Scientist: The target is a DUF4890 domain-containing protein from Bacteroidota.

Target sequence: MRKKILLLTAFSFVFSNMSFAQNFERVVRQQKASINSIYKKKRIAQREYYKLMDEQHVIGNTIKKYKRDGYFSPEEKNKIAAKQRRAADRIRRYQRNRERY

Starting nanobody, numbered sequentially: QVQLVESGGGLVQAGASLRLSCAASGSGLSFGNYVMGWYRQAPGKQRELVAAIMVKYDDTNYADSVKGRFTISRDRAKNMVYLQMNSLKPEDTAVYYCNFFIRRGGSFVDSWGQGTQVTVSS

Folding the sequences together gives this model.
């Protein structure tokens, strides 16, 4: 009984306390990998690469700032999610834009 | 304006190492948020990325063909960027160019060196 309760509590605790920060940080890594890949494939220009990568670093720093408090408010979660959606949209748009230099 | 001077190229055997250096001088270097990198161009091919570093964050990007063999680094105080090239292959033969790229408001500064030849014999 106590062993099962402790296991469920430990699982819930770990999931609850780290899940959001880990998910946001994972998306930053995934978007950076995508940007690096499409740049190597010449699907975006150098100035688009700079803009996209700088945006990822700004998002990453924002996540780090919010994580420092040990708790993400609903507003902070919404702000990061919105920033990551806009970054994803920009990654797609720049590939269609054909700015090649 | 930023001027870039590459050095360290040459003729080497396959499996050897070389270290390329790029010295940057001029206005704009104080911004600290720029990309420096190495590109290469073999005869009849388009210029391709080899390695880049976003200086503010020390974030690097490598071509798949050089990952694990080449290392980009920099000396911020001297405005130098380096490319350590290990385990060189004949396929690495190209002119290597240093590049400096920074965003300034709505504009960009994009500077290229003259290039340095690297030739890897089998």
């Amino acid at each position: 009984m106590r062993k099962k309760i402790l296991l469920l509590t430990a699982f819930s605790f770990v999931f609850s306390n780290m899940s959001f920060a880990q998910n946001f940080e994972r998306v930053v890594r995934q978007q950076k990998a995508s940007i690096n890949s499409i740049y190597k494939k010449k699907r975006i220009a150098q100035r688009e690469y700079y803009k996209l990568m700088d945006e990822q670093h700004v998002i990453g720093n924002t996540i780090k700032k919010y994580k420092r408090d040990g708790y993400f408010s609903p507003e902070e979660k919404n702000k990061i999610a919105a920033k990551q959606r806009r970054a994803a949209d920009r990654i797609r748009r720049y590939q269609r834009n054909r700015e090649r230099y | 304006q930023v001027q870039l001077v590459e050095s360290g190229g040459g003729l080497v055997q396959a499996g050897a190492s070389l270290r390329l250096s790029c010295a940057a001088s001029g206005s704009g270097l104080s911004f600290g948020n720029y990309v420096m990198g190495w590109y290469r161009q073999a005869p009849g091919k388009q210029r391709e990325l080899v390695a880049a570093i976003m200086v503010k964050y020390d974030d690097t990007n490598y071509a798949d063909s050089v990952k694990g063999r080449f290392t980009i680094s920099r000396d911020r105080a001297k405005n130098m960027v380096y490319l350590q090239m290990n385990s060189l292959k004949p396929e690495d033969t190209a002119v290597y160019y240093c590049n400096f790229f920074i965003r300034r408001g709505g504009s960009f500064v994009d500077s290229w060196g003259q290039g340095t030849q690297v030739t890897v014999s089998s």

Colleague: All structures and binding outcomes here are predictions, with no measurements behind them.

Scientist: The first candidate is F101->L, in the binder's CDR3, where the phenylalanine lies against target Q46, R47 and Y50. Does it tend to improve or spoil binding?

Colleague: It is predicted to do neither, so the parent stays. Leucine keeps target Q46 and R47 but loses Y50, suggesting that a smaller hydrophobic side chain suffices in this setting.

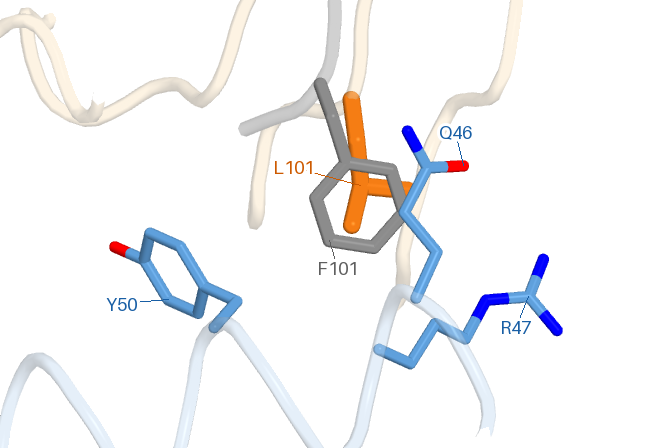
F101->L beside target Q46, R47 and Y50, with the old side chain gray, the new one orange and target residues blue. These views use one predicted model apiece and draw its polar contacts as dashes; the text follows the consensus of the predictions, so the two can differ.

Scientist: Binder N61, in CDR2, nestles against target N36 and hydrogen-bonds to it. What is the consequence of N61->K?

Colleague: Greatly reduced predicted binding, with no reliable pose. Lysine may be too long for that polar contact, and could bring positive charge near target K40.

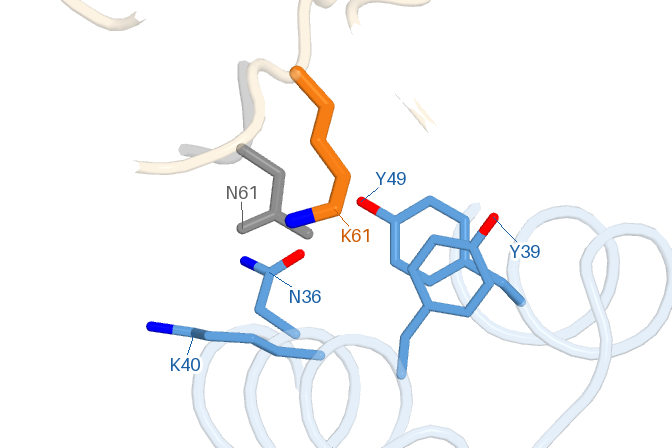
N61->K with target N36, Y39, K40 and Y49.

Scientist: Binder N33 in CDR1 hydrogen-bonds to target Y50 and D54, M54 in CDR2 contacts target Y50, M53 and D54, and D110 in CDR3 grazes target Q46. Do N33->M, M54->W and D110->H make it stickier?

Colleague: No, it is modelled as about equally sticky, and the parent stays. M33 gives up the hydrogen bonds and rests on target D54, W54 covers target Y50, M53 and H57, and H110 hydrogen-bonds to target Q46. Framework contacts with target K42 and Y39 are lost, so gains and losses may cancel.

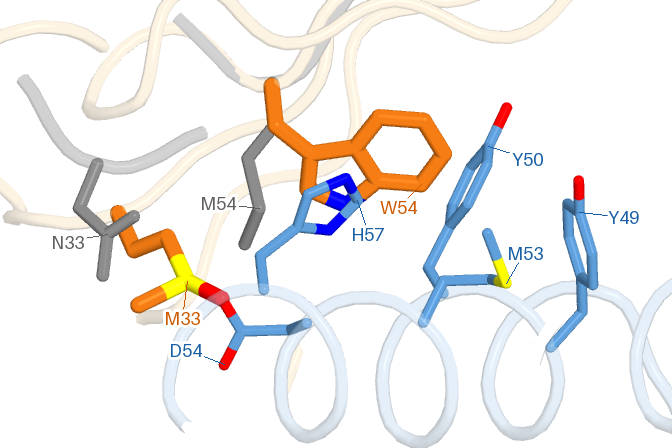
M54->W and N33->M near target Y50, M53, D54 and H57, with the old binder laid onto the new pose.

Scientist: Binder R103, in CDR3, leans on target Y50. Does R103->K leave affinity intact?

Colleague: Predicted affinity actually increases, and this becomes the parent. Lysine still leans on target Y50. Elsewhere, binder D59 gains target M53 and binder N61 bonds to the backbone of target N36, while binder M54 leaves target D54. The local contact doesn't explain the gain; the binder may settle slightly differently.

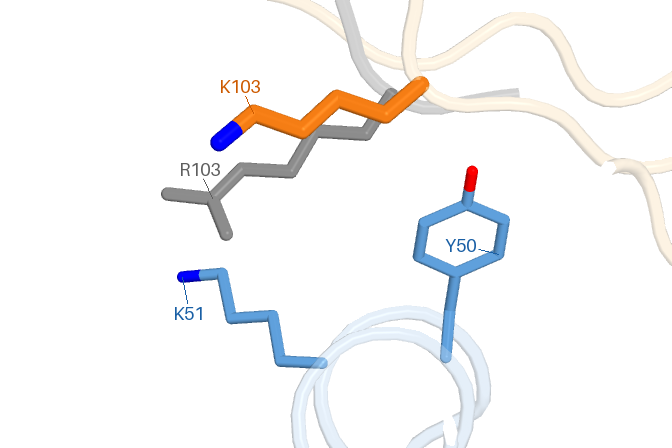
R103->K with target Y50 and K51.

Scientist: Binder Y34 in CDR1 brushes target Y50, Y57 in CDR2 sits on target H57, and F108 in CDR3 covers target R47, Y50 and K51. Do Y34->R, Y57->F and F108->G improve binding, or are they a liability?

Colleague: Together they are a large predicted liability, leaving no dependable pose. Glycine removes a broad aromatic surface, a plausible cost, but the changes cannot be separated.

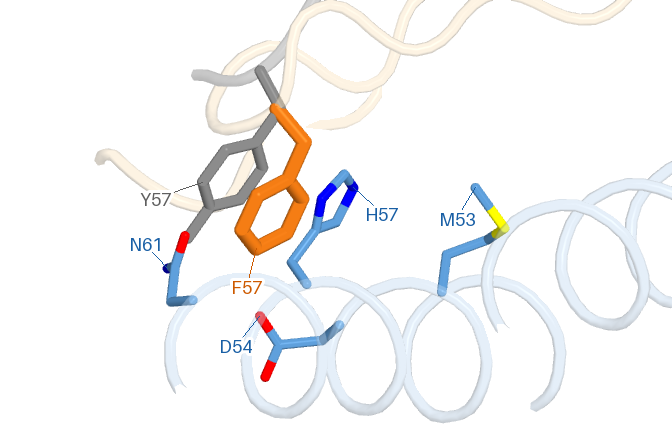
Y57->F near target M53, D54 and H57, laid onto the parent's pose.

Scientist: Does F101->Y tend to help or spoil binding, given that the binder's phenylalanine touches target Q46, R47 and Y50?

Colleague: It is predicted to spoil it. Tyrosine loses target Y50, and binder F108 loses target K51. The added hydroxyl may fit poorly and shift neighboring contacts.

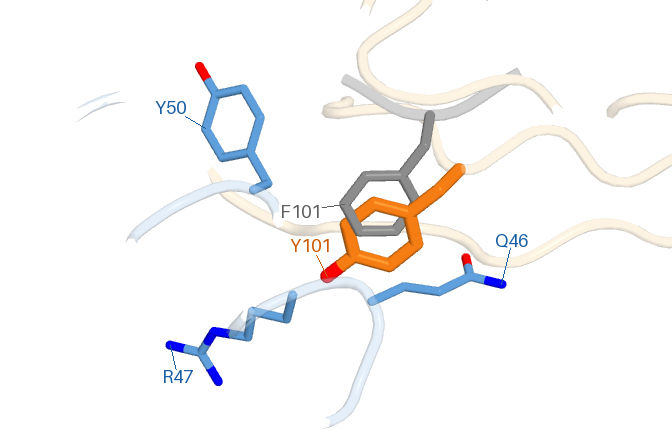
F101->Y with target Q46, R47 and Y50.

Scientist: Binder Y57 rests on target H57, N61 bonds to target N36, and N99 in CDR3 bonds to target Q46. What follows from Y57->R, N61->Q and N99->W?

Colleague: Sharply reduced predicted binding, and no trustworthy pose. Enlarging both asparagines could disrupt short-range hydrogen bonds, though the arginine might also contribute.

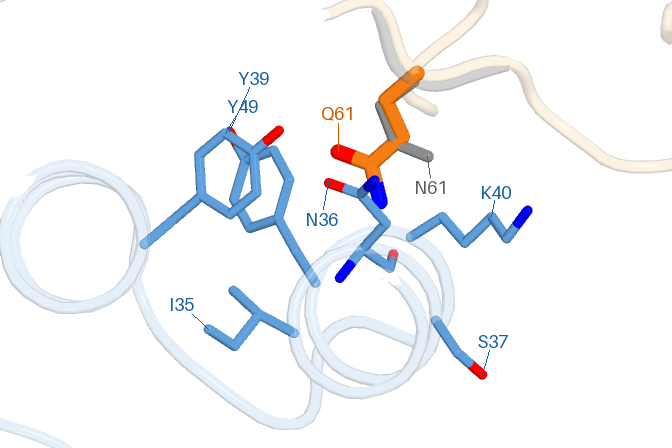
N61->Q near target N36, Y39 and K40, laid onto the parent's pose.

Scientist: Binder M54 contacts target Y50, M53 and H57, N61 holds target N36, and K103 touches target Y50. Is it stickier with M54->R, N61->K and K103->E?

Colleague: No, it is modelled as far less sticky, without a credible pose. N61->K was already damaging alone on the earlier parent and may be enough to explain this.

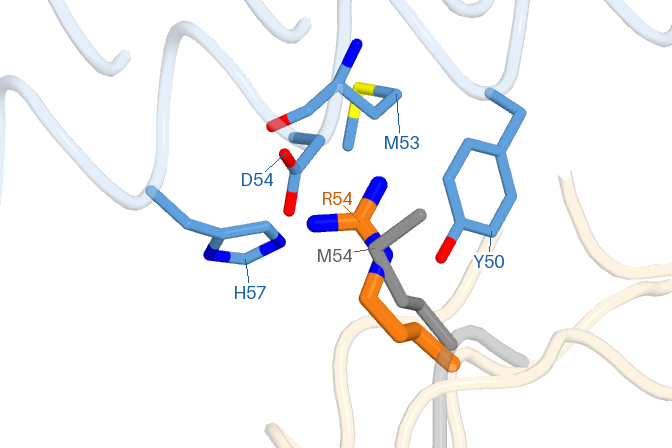
M54->R near target Y50, M53, D54 and H57, laid onto the parent's pose.

Scientist: Take F101->L again, now alongside K103, replacing the ring against target Q46, R47 and Y50. Is affinity intact?

Colleague: No, predicted affinity drops. Leucine now touches only target Y50, and binder D59 and N61 lose the contacts they gained with K103. Its effect apparently depends on the surrounding sequence.

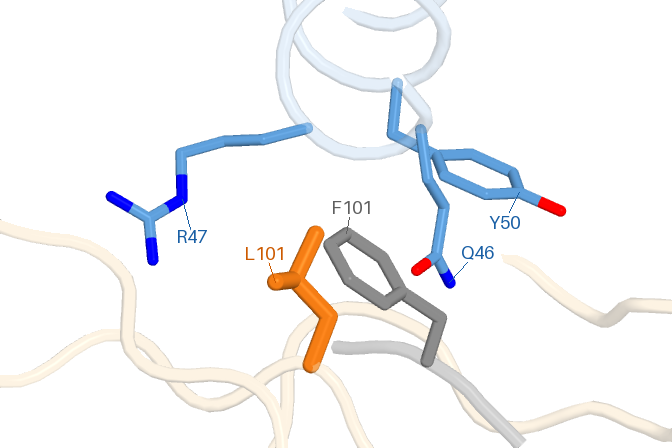
F101->L with target Q46, R47 and Y50.

Scientist: Binder D110 only just reaches target Q46. Is D110->K an improvement or a liability?

Colleague: A predicted liability. Lysine lies against target Q46, while binder M54 trades target H57 for D54. These contacts don't clearly explain the drop, although extra positive charge may be unwelcome on so basic a target.

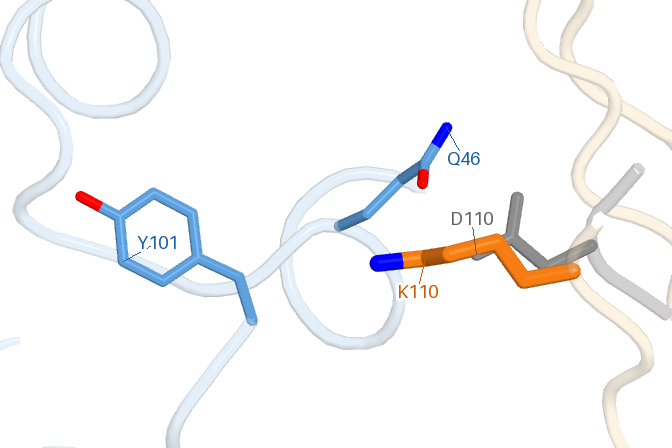
D110->K with target Q46 and Y101.

Scientist: Would F101->R, replacing the binder's ring beside target Q46, R47 and Y50, tend to improve or spoil binding?

Colleague: It is expected to spoil it badly, and no convincing pose emerges. Putting a positive charge beside target R47, in place of a hydrophobic contact, is the likely cause.

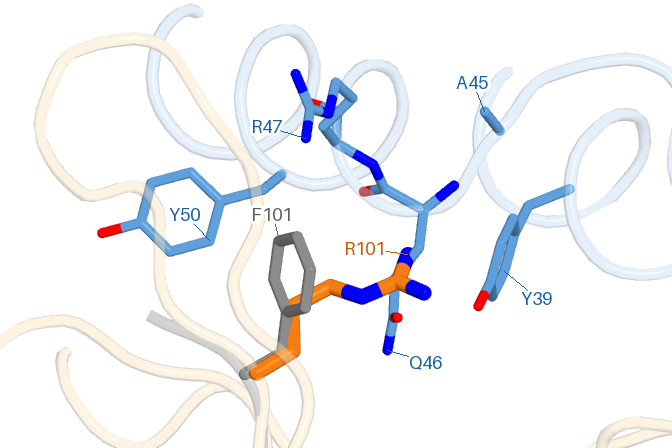
F101->R near target Q46, R47 and Y50, laid onto the parent's pose.

Scientist: Binder Y34 skims target Y50, K103 leans on it, and F101 spans target Q46, R47 and Y50. What is the result of Y34->F, F101->V and K103->R?

Colleague: Much weaker predicted binding, with an uncertain pose. Valine may be too short to reach the target helix, and arginine undoes the earlier favorable change, but neither is isolated here.

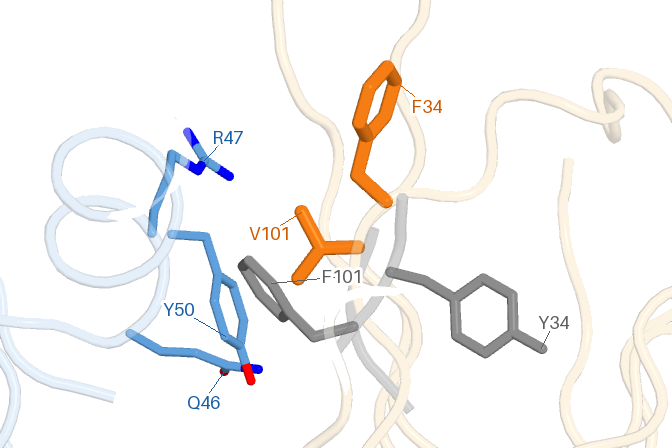
F101->V and Y34->F with target Q46, R47 and Y50.

Scientist: Binder D59 in CDR2 salt-bridges target K32, bonds to target H57 and touches target M53. F101 meets target Q46, R47 and Y50, which its CDR3 neighbor I102 hardly touches. Do D59->G, F101->L and I102->M make it stickier?

Colleague: No, far less sticky by prediction, with no firm pose. The drop exceeds that of F101->L alone, so losing the acidic side chain at 59 is a reasonable suspect, though M102 is untested separately.

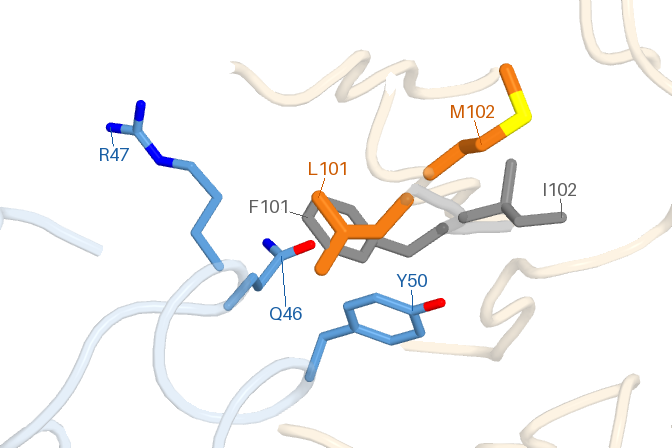
F101->L and I102->M with target Q46, R47 and Y50.

Scientist: Binder N33 makes a backbone hydrogen bond to target Y50, V35 in CDR1 presses on that tyrosine, and F108 covers target R47, Y50 and K51. Does affinity survive N33->F, V35->A and F108->I?

Colleague: No, predicted affinity falls steeply and the pose is unresolved. All of these reshape the surface around target Y50, and the smaller residues at 35 and 108 may leave gaps.

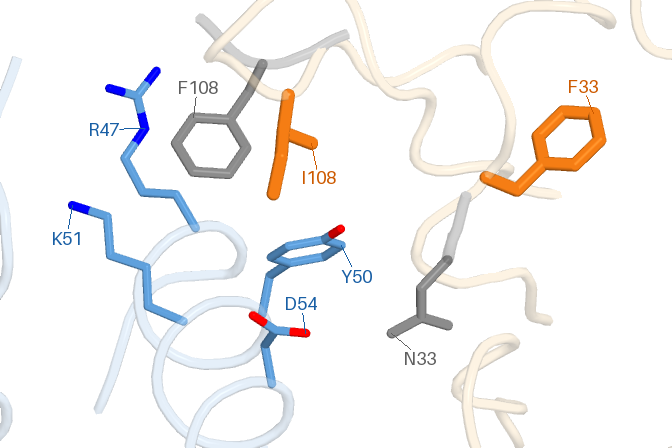
F108->I and N33->F near target R47, Y50, K51 and D54, laid onto the parent's pose.

Scientist: Binder K103 touches target Y50, F108 lies over target R47, Y50 and K51, and D110 grazes target Q46. Do K103->R, F108->W and D110->Q help, or are they a liability?

Colleague: They are a large predicted liability. W108 keeps the same partners and Q110 still only grazes target Q46, but R103 sits near target K51, where repulsion may contribute. Binder D59 and N61 again lose their added contacts.

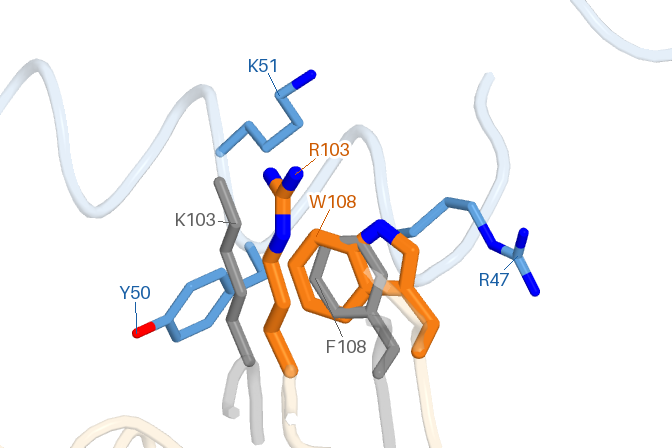
F108->W and K103->R with target R47, Y50 and K51.

Scientist: Binder M54 contacts target Y50, M53 and H57, F101 contacts target Q46, R47 and Y50, and D110 brushes target Q46. Do M54->L, F101->L and D110->K tend to improve or spoil binding?

Colleague: They are predicted to improve it greatly, giving a new parent. L54 sits against target Y49, Y50 and M53, L101 against target Q46 and R47, and K110 against target Q46. Binder Y34 now packs against target Y50 and Y57 bonds to target D54, while K103 leaves target Y50. Branched leucine may suit the hydrophobic patch at 54, but it is never tried alone. The other changes each hurt singly, so the credit belongs to the combination.

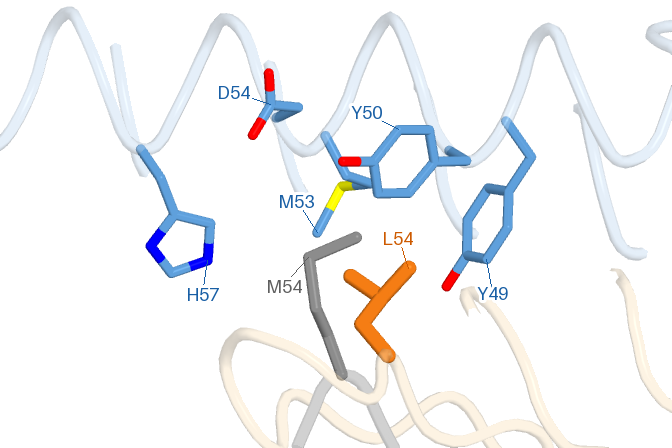
M54->L with target Y49, Y50, M53, D54 and H57.

Scientist: Binder L54 fits against target Y49, Y50 and M53, Y57 bonds to target D54 and touches target H57, and N61 bonds to target N36 and touches target K40. What comes of L54->V, Y57->F and N61->Y?

Colleague: Greatly reduced predicted binding, with no reliable pose. Valine shortens the hydrophobic reach, phenylalanine lacks the bonding hydroxyl, and tyrosine may crowd target N36. Any could contribute.

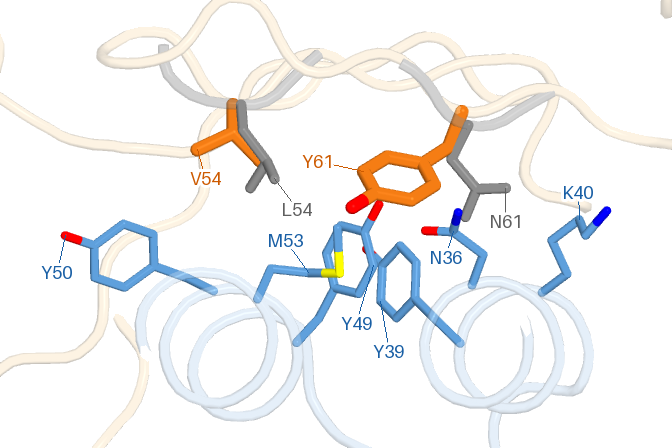
N61->Y and L54->V near target N36, K40, Y49, Y50 and M53, laid onto the parent's pose.

Scientist: Which design is best overall?

Colleague: The one carrying M54->L, F101->L, R103->K and D110->K. It is predicted to bind far better than the start, with a confidently modelled interface.

Its sequence is: QVQLVESGGGLVQAGASLRLSCAASGSGLSFGNYVMGWYRQAPGKQRELVAAILVKYDDTNYADSVKGRFTISRDRAKNMVYLQMNSLKPEDTAVYYCNFLIKRGGSFVKSWGQGTQVTVSS

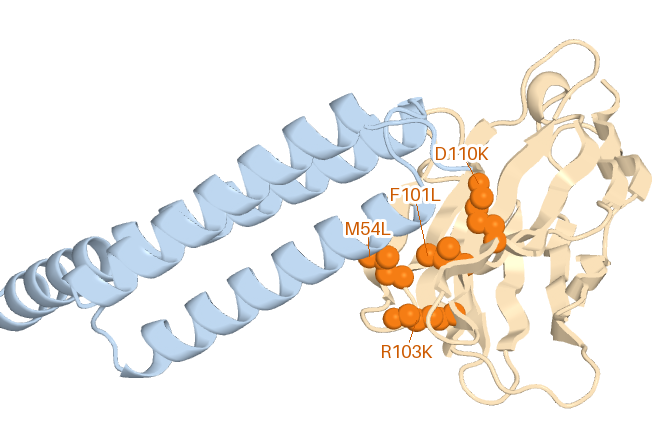
The final complex, with the target pale blue, the binder pale orange and changed side chains as orange spheres.

Scientist: What does this target want from a binder?

Colleague: The predictions favor hydrophobic cover around target Y49, Y50 and M53, supplied by binder Y34, V35, L54 and F108. Against target Q46 and R47, they favor phenylalanine or leucine at 101, with leucine and K110 paying off only alongside L54.

Around that patch, they favor keeping the polar partners: binder N61 for target N36, N99 for target Q46, Y57 and K56 for target D54, and acidic D59 and D64 for target K32 and K40. The framework also takes part, meeting target Y39 and K42. Several of these preferences rest only on modelled contacts or combined changes.

They disfavor lysine at binder 61 and arginine or tyrosine at 101, and prefer lysine to arginine at 103. Less certainly, they argue against other larger residues at 61 and against shrinking 35, 59 or 108.